Engineer: The target is a PqqD family protein from Bacteroidota: MNLKWQINPEVLSSKIDEEAILMSFEAESYFGLDPVGSRIWELLSKTPVTADELVVHLMEEYEVNEATCREDVQRFIDDMLAKKLIQQVPVSA

The starting nanobody, numbered sequentially along its chain, is: QVQLVESGGGLVQPGRSLRLSCAASGYSSSVYFFAWYRQAPGKQRELVASISFLDLKYYADSVKGRFTISRDNGKNTVYLQMNSLKPEDTAVYYCNVNYDEYWGQGTQVTVSS

This is the structural model for those sequences.
């Protein structure tokens, strides 16, 4: 089963050039994103996506190895979920 | 239990080089992202360089061609090689790991005659 992910709607974001700053009231913290992190945040902001869909998007935009991309995307998802910056989308009936 | 220890700063003349190190410890999961930020007096903290997940490197325009970021995965250590230093590079340099909100004490770099 491919889980879908989306940004936590209570997280505020501000994009500056190719970087982003995230502000989480729940975490009481600020998070800095470099251009790659900012791009993934953008993708998650547009529509709920699976990890596989993120990998496809990133491989179209960057010269990256698929195995590395898949591993790193999963690490990013797990970490952002633990920080409550993203959330799993409920499955529709 | 996460600790970030920046080191390698100092006072140097323009045109000289420094190598910064940041050792990360206390992470239960793998370290997948390193970055160097800097903050000069009276300025906002700015991203200098990163080495990502996706094995991609980023450099701010002001340091391209002069700074090189690298990592030693065996030690969870990131480095910033700073060549051809300019007075404008004077700042406290901070490392960031896994996009974490923790910011250590940093290491002071001063470039002055």
């Amino acid at each position: 089963m491919n889980l879908k992910w989306q940004i936590n709607p209570e997280v505020l974001s501000s994009k500056i050039d190719e970087e982003a700053i995230l502000m989480s009231f729940e975490a009481e913290s600020y998070f800095g994103l470099d251009p790659v992190g900012s791009r993934i945040w953008e993708l998650l902001s547009k529509t709920p996506v699976t990890a596989d869909e993120l990998v496809v998007h990133l491989m179209e935009e960057y010269e990256v190895n698929e195995a590395t991309c898949r591993e790193d995307v999963q690490r990013f998802i797990d970490d952002m979920l633990a920080k409550k910056l993203i959330q799993q989308v409920p499955v529709s009936a | 239990q996460v600790q970030l220890v920046e080191s390698g700063g100092g006072l140097v003349q323009p045109g000289r080089s420094l190598r910064l190190s940041c050792a990360a410890s206390g992470y239960s999961s793998s370290v997948y992202f390193f970055a160097w930020y800097r903050q000069a007096p009276g300025k906002q903290r700015e991203l200098v360089a990163s080495i990502s997940f996706l094995d991609l490197k980023y450099y701010a325009d002001s340091v391209k061609g002069r700074f090189t970021i690298s990592r030693d995965n065996g030690k969870n250590t990131v480095y910033l090689q700073m060549n051809s230093l300019k007075p404008e590079d004077t700042a406290v340099y901070y490392c960031n790991v896994n996009y974490d909100e923790y910011w250590g004490q940093g290491t002071q770099v001063t470039v002055s005659s």

Analyst: All structures and binding effects here are computed, and none are measured.

Engineer: The first mutant takes the binder's Phe53 to Tyr. In CDR2, that ring lies against the target's Val36, Ile40, Asp72 and Phe76. What happens?

Analyst: It is predicted to destabilize the complex greatly, and no reliable pose emerges. The added hydroxyl may be hard to accommodate among those mostly nonpolar neighbors. The starting design remains the reference.

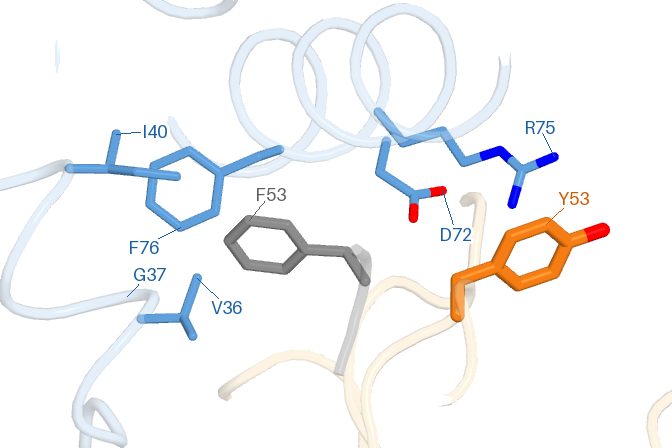
Phe53 to Tyr, overlaid on the earlier pose near target Val36, Ile40, Asp72 and Phe76, with the old side chain gray, the new one orange and target residues blue. The close-ups each come from a single predicted structure, whose polar contacts are dashed; the text goes by what most predictions agree on, which may be fewer bonds.

Engineer: What about Asp100 to Ala in CDR3? The aspartate only grazes the target's Phe31 and Lys83.

Analyst: A large predicted loss, with no dependable pose. Such faint contacts don't explain it, though the aspartate might support the loop's shape.

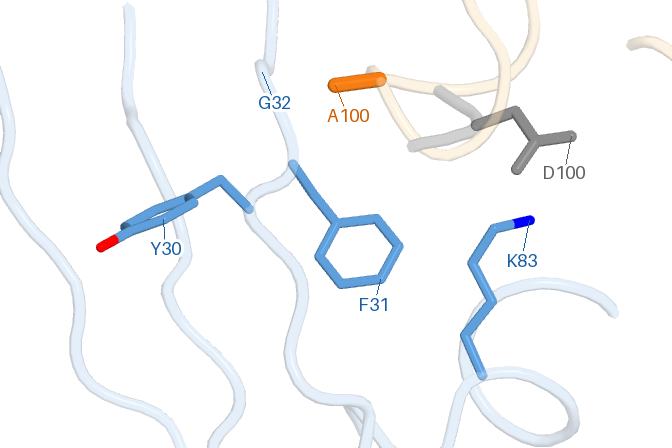
Asp100 to Ala, overlaid on the earlier pose near target Phe31 and Lys83.

Engineer: Next come Asp55 to Pro and Leu56 to Ile in CDR2, with Glu101 to Gln in CDR3. Asp55 has no lasting contact, Leu56 touches target Tyr62, and Glu101 rests on target Ser29 and Phe31.

Analyst: Predicted affinity increases, and this becomes the reference. Pro55 meets target Val64, Ile56 reaches target Val36, Tyr62 and Val64, and Gln101 hydrogen-bonds to target Ser29. The binder's Leu54 leaves target Val36 and Cys69. Better nonpolar packing and less negative charge against an acidic target could both contribute, but no single replacement can take the credit.

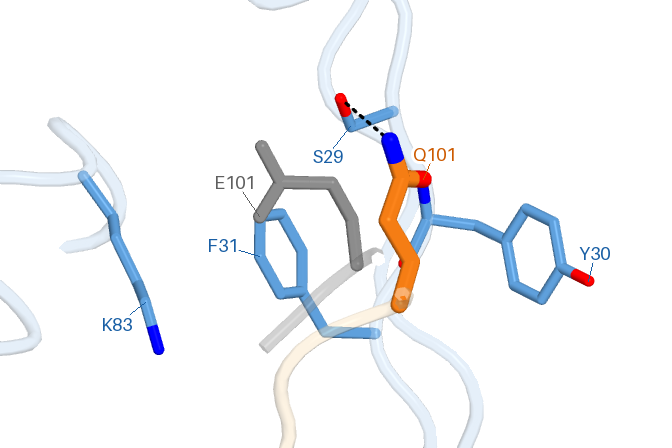
Glu101 to Gln, with target Ser29, Tyr30, Phe31 and Lys83.

Engineer: And Leu54 to Gly? In the reference, this CDR2 residue hydrogen-bonds to target Asp72 through its backbone.

Analyst: That is predicted to strengthen binding, so it is carried forward. The glycine backbone bonds to both Thr68 and Asp72 of the target, and the binder's Ser52 gains a hydrogen bond to that aspartate. The binder's Phe53 shifts from target Val36 and Ile40 toward Glu71. Glycine probably lets the turn settle with its polar groups facing Asp72.

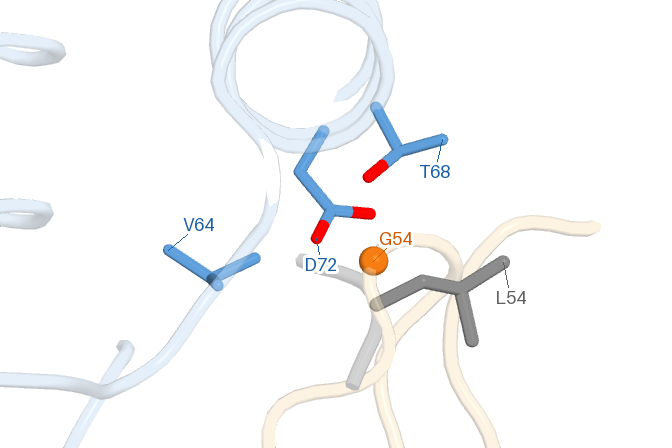
Leu54 to Gly, with target Val64, Thr68 and Asp72.

Engineer: In CDR3, the Asn98 backbone hydrogen-bonds to target Lys83. How does Asn98 to Gly fare?

Analyst: It is predicted to stabilize the complex and becomes the reference. The Lys83 bond disappears, and Gly98 merely brushes target Gly32. The binder's Tyr32 switches its hydrogen bond from target Asp79 to Asp72, while the binder's Ser30 gains a backbone bond to target Arg75. The benefit seems indirect, with glycine perhaps allowing neighboring residues to seat better.

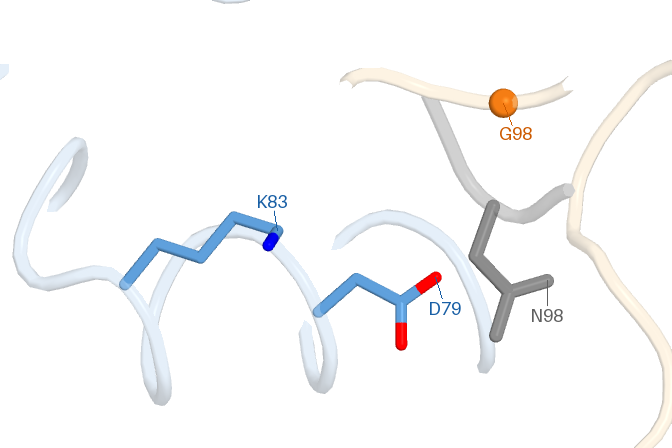
Asn98 to Gly, with target Asp79 and Lys83.

Engineer: Now Phe53 to Arg in the binder. The ring currently lies along target Glu71 and Arg75, with the backbone bonded to target Asp72.

Analyst: Predicted affinity decreases sharply. The backbone bond survives, but the new arginine sits close to target Arg75, whose backbone bond with binder Ser30 is lost. Repulsion between the positive charges is a likely cause, despite the acidic residues nearby.

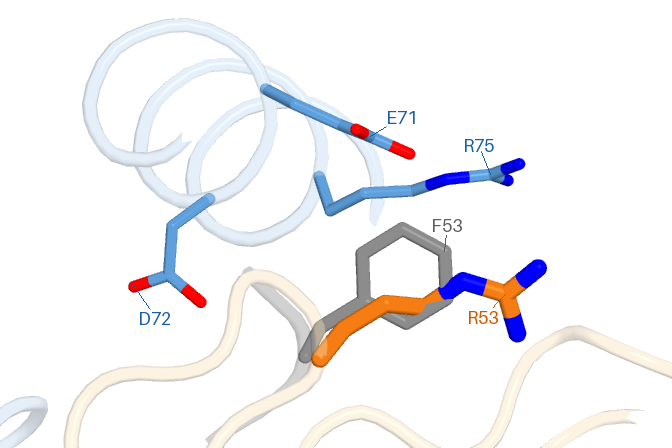
Phe53 to Arg, with target Glu71, Asp72 and Arg75.

Engineer: What does Ser52 to Thr do? This CDR2 serine touches target Val36 and hydrogen-bonds to target Asp72.

Analyst: Predicted binding is essentially unchanged, and the reference keeps serine. Threonine preserves both interactions, presumably because it offers the same hydroxyl with little extra bulk. Elsewhere, binder Ser50 gains a bond to target Asp34, and binder Ile56 loses touch with target Cys69.

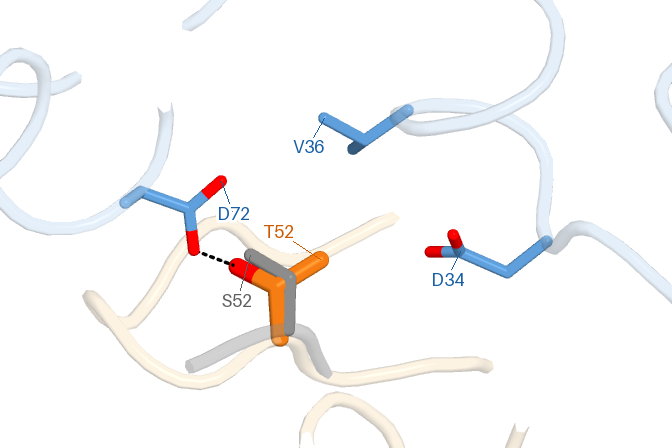
Ser52 to Thr, with target Asp34, Val36 and Asp72.

Engineer: Consider Tyr99 to Arg in CDR3. The tyrosine nestles among the target's Phe31, Leu33, Phe76, Asp79, Met80 and Lys83. It hydrogen-bonds to target Asp79 and pairs backbone to backbone with target Gly32.

Analyst: This one is expected to hurt. Arginine lies against the target's Glu19 and Ile21 instead, forming a salt bridge with Glu19. That charge pair apparently cannot repay the loss of a well-enclosed aromatic ring and its hydrogen bonds.

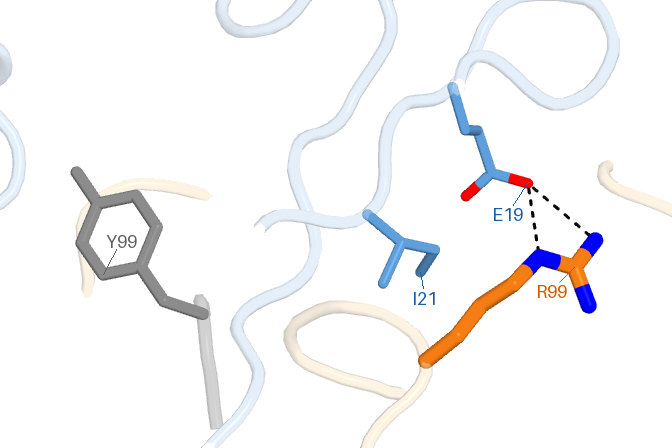
Tyr99 to Arg, with the old binder overlaid on the new pose near target Glu19 and Ile21.

Engineer: And Ser50 to Gly in CDR2, where the serine makes only glancing contact with target Asp34 and Pro35?

Analyst: It is predicted to weaken binding severely, leaving no trustworthy pose. The contacts offer little explanation. Glycine might loosen the strand leading into the loop.

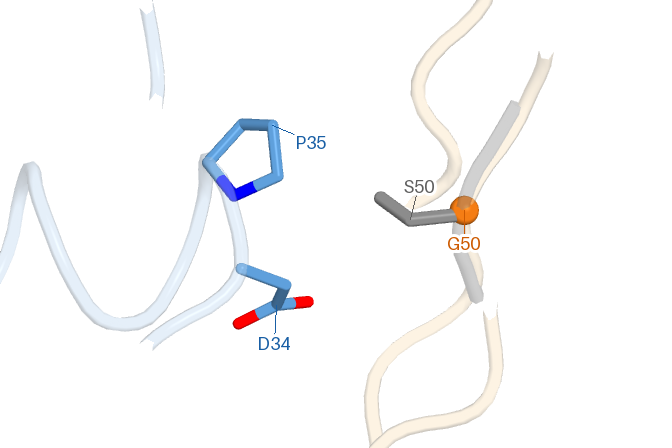
Ser50 to Gly, overlaid on the earlier pose near target Asp34 and Pro35.

Engineer: The binder's Gly98 hardly reaches target Gly32. What follows from Gly98 to Ser?

Analyst: A predicted loss. Serine makes the same faint contact, while the neighboring Tyr99 loses its hydrogen bond to target Asp79. Since glycine outperforms both asparagine and serine, this position probably benefits from backbone freedom or from having no side chain.

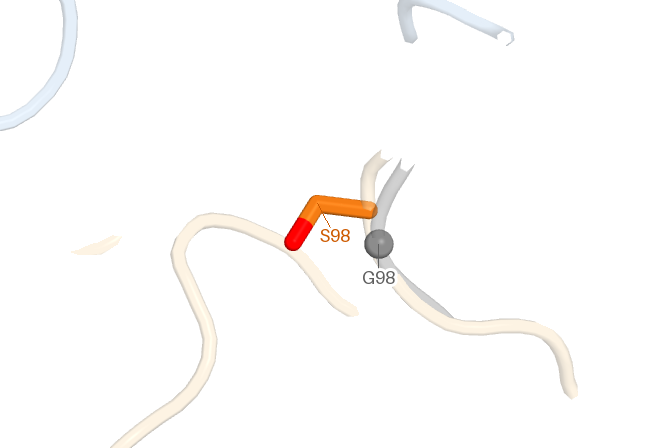
Gly98 to Ser, with no target residue close enough to be drawn.

Engineer: In CDR1, take Tyr32 to Ser. The tyrosine rests on the target's Asp72, Arg75 and Phe76 and hydrogen-bonds to Asp72.

Analyst: That is expected to hurt badly. Serine only skims target Arg75 and Asp79, and the binder's Phe33 loses contact with target Gly32. Serine has a hydroxyl too, but seems too short to reach Asp72 or fill the ring's space against the helix.

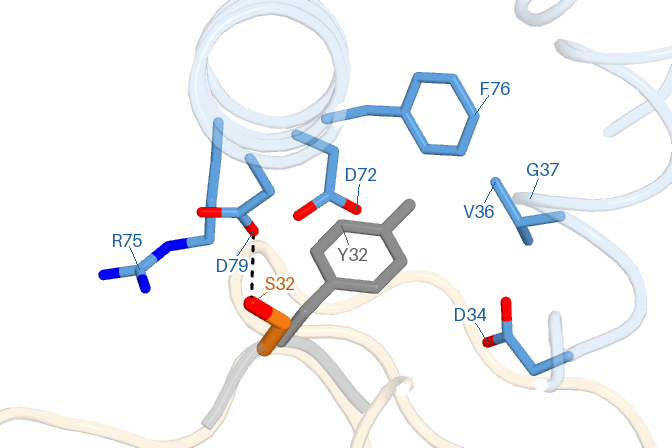
Tyr32 to Ser, with target residues including Asp72, Arg75, Phe76 and Asp79.

Engineer: Another mutant combines Val31 to Ala in CDR1, Tyr58 to Arg in CDR2 and Tyr99 to Thr in CDR3. Val31 grazes target Arg75, Tyr58 lies on target Glu18 and Pro35, and Tyr99 fills the site around target Leu33, Phe76 and Met80.

Analyst: Together they are predicted to destabilize the complex greatly, and no pose is convincing. Losing the Tyr99 ring is a plausible cause, given the arginine result there, but the other replacements may share the blame.

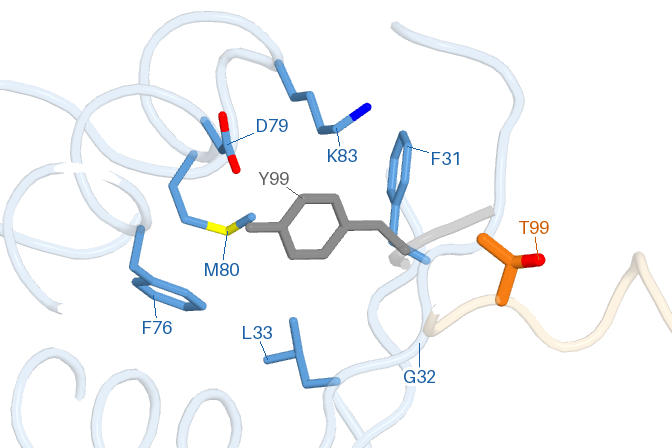
Tyr99 to Thr, overlaid on the earlier pose near target Phe31, Leu33, Phe76, Asp79 and Met80.

Engineer: What about Ser52 to Ala, Phe53 to Met and Ile56 to Phe, all in CDR2? Ser52 bonds to target Asp72, and Phe53 lies along target Glu71 and Arg75. Ile56 sits among the target's Val36, Tyr62, Val64, Cys69 and Asp72.

Analyst: Predicted affinity decreases steeply, with no reliable pose. The mutant removes a bonding hydroxyl, trades a flat ring for a flexible chain and may overfill the space at position 56. Those effects cannot be separated.

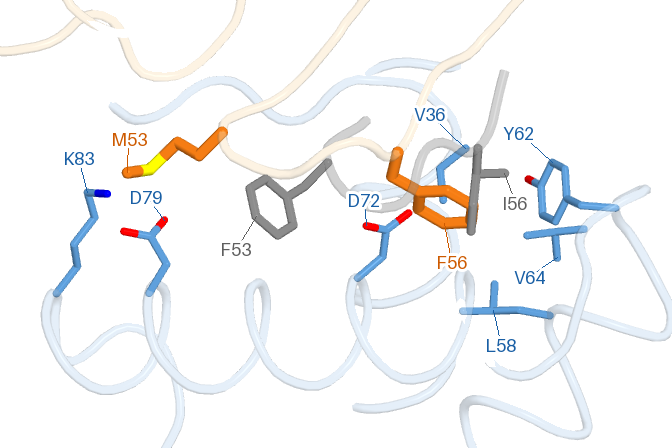
Ile56 to Phe and Phe53 to Met, with target residues including Val36, Tyr62, Val64 and Asp72.

Engineer: Suppose the binder has just Ile56 to Val, within that same cluster of target residues.

Analyst: The predicted loss is large. Valine still touches target Val36, Tyr62 and Asp72 but misses Val64 and Cys69, and binder Tyr99 loses its bond to target Asp79. Isoleucine's extra carbon probably helps fill the site. The Cys69 contact alone is an unlikely explanation, since it also vanishes with Ser52 to Thr at no apparent cost.

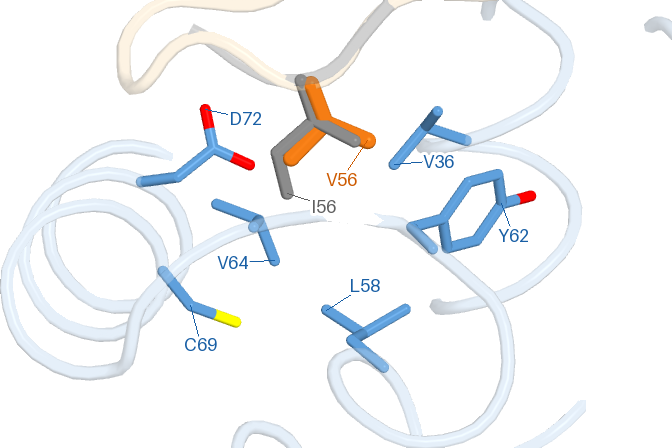
Ile56 to Val, with target Val36, Tyr62, Val64, Cys69 and Asp72.

Engineer: How about Ser52 to Lys, replacing the binder's serine that touches target Val36 and bonds to target Asp72?

Analyst: It is predicted to weaken binding drastically, and no credible pose results. Lysine could pair with an aspartate in principle, but is probably too long for a spot that suits serine and threonine.

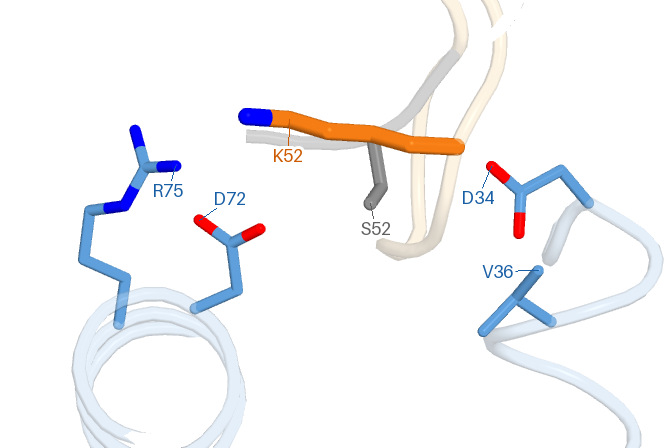
Ser52 to Lys, with target Asp34, Val36, Asp72 and Arg75.

Engineer: And Ser50 to Leu, Ser52 to Lys and Gly54 to Gln together? In the binder's CDR2, Ser50 brushes target Asp34 and Pro35, while Ser52 and the Gly54 backbone both bond to target Asp72.

Analyst: A large predicted loss, again without a dependable pose. All three add bulk and could crowd the loop. Lys52 is very damaging alone, so this says little about the other two.

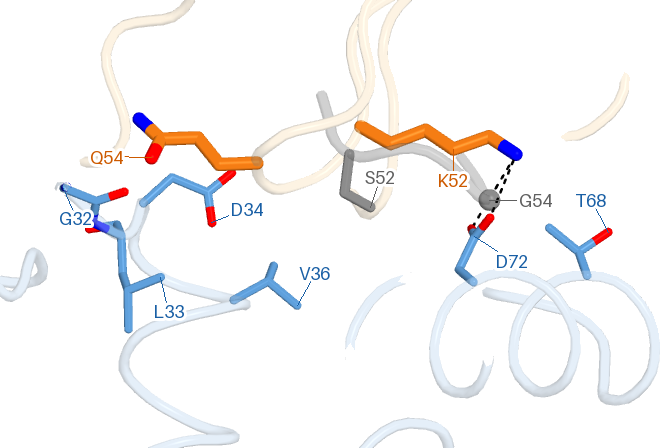
Ser52 to Lys and Gly54 to Gln, with target residues including Asp34, Val36, Thr68 and Asp72.

Engineer: Which design comes out best overall?

Analyst: The one carrying Leu54 to Gly, Asp55 to Pro, Leu56 to Ile, Asn98 to Gly and Glu101 to Gln. It has a confidently modelled interface and a large predicted gain over the start.

Its sequence is: QVQLVESGGGLVQPGRSLRLSCAASGYSSSVYFFAWYRQAPGKQRELVASISFGPIKYYADSVKGRFTISRDNGKNTVYLQMNSLKPEDTAVYYCNVGYDQYWGQGTQVTVSS

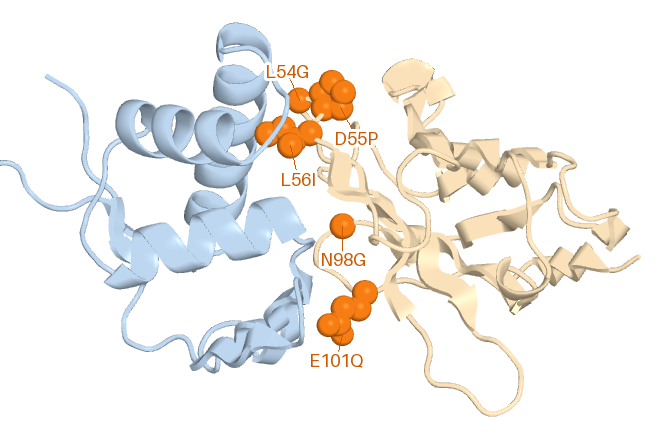
The whole final complex, with the target pale blue, the binder pale orange and the side chains that differ from the start as orange spheres.

Engineer: So what does this target want from a binder?

Analyst: The predictions favor hydrogen bonds converging on target Asp72, from binder Tyr32, a small hydroxyl side chain at 52, and the backbone of Phe53 and Gly54. They favor tyrosine at binder position 99, enclosed by target Phe31, Leu33, Phe76 and Met80 and bonded to Asp79. Isoleucine at 56 suits the target's patch of Val36, Tyr62 and Val64, and glycine is preferred at 54 and 98. Pro55 and Gln101 are supported only as part of a group.

They disfavor shrinking the binder's Tyr32 or Ile56, replacing its Phe53 with tyrosine or arginine, and adding long positive side chains at 52 or 99, however acidic the target looks. They also favor keeping the binder's Ser50 and Asp100, which hardly touch the target yet are predicted to be costly to trim.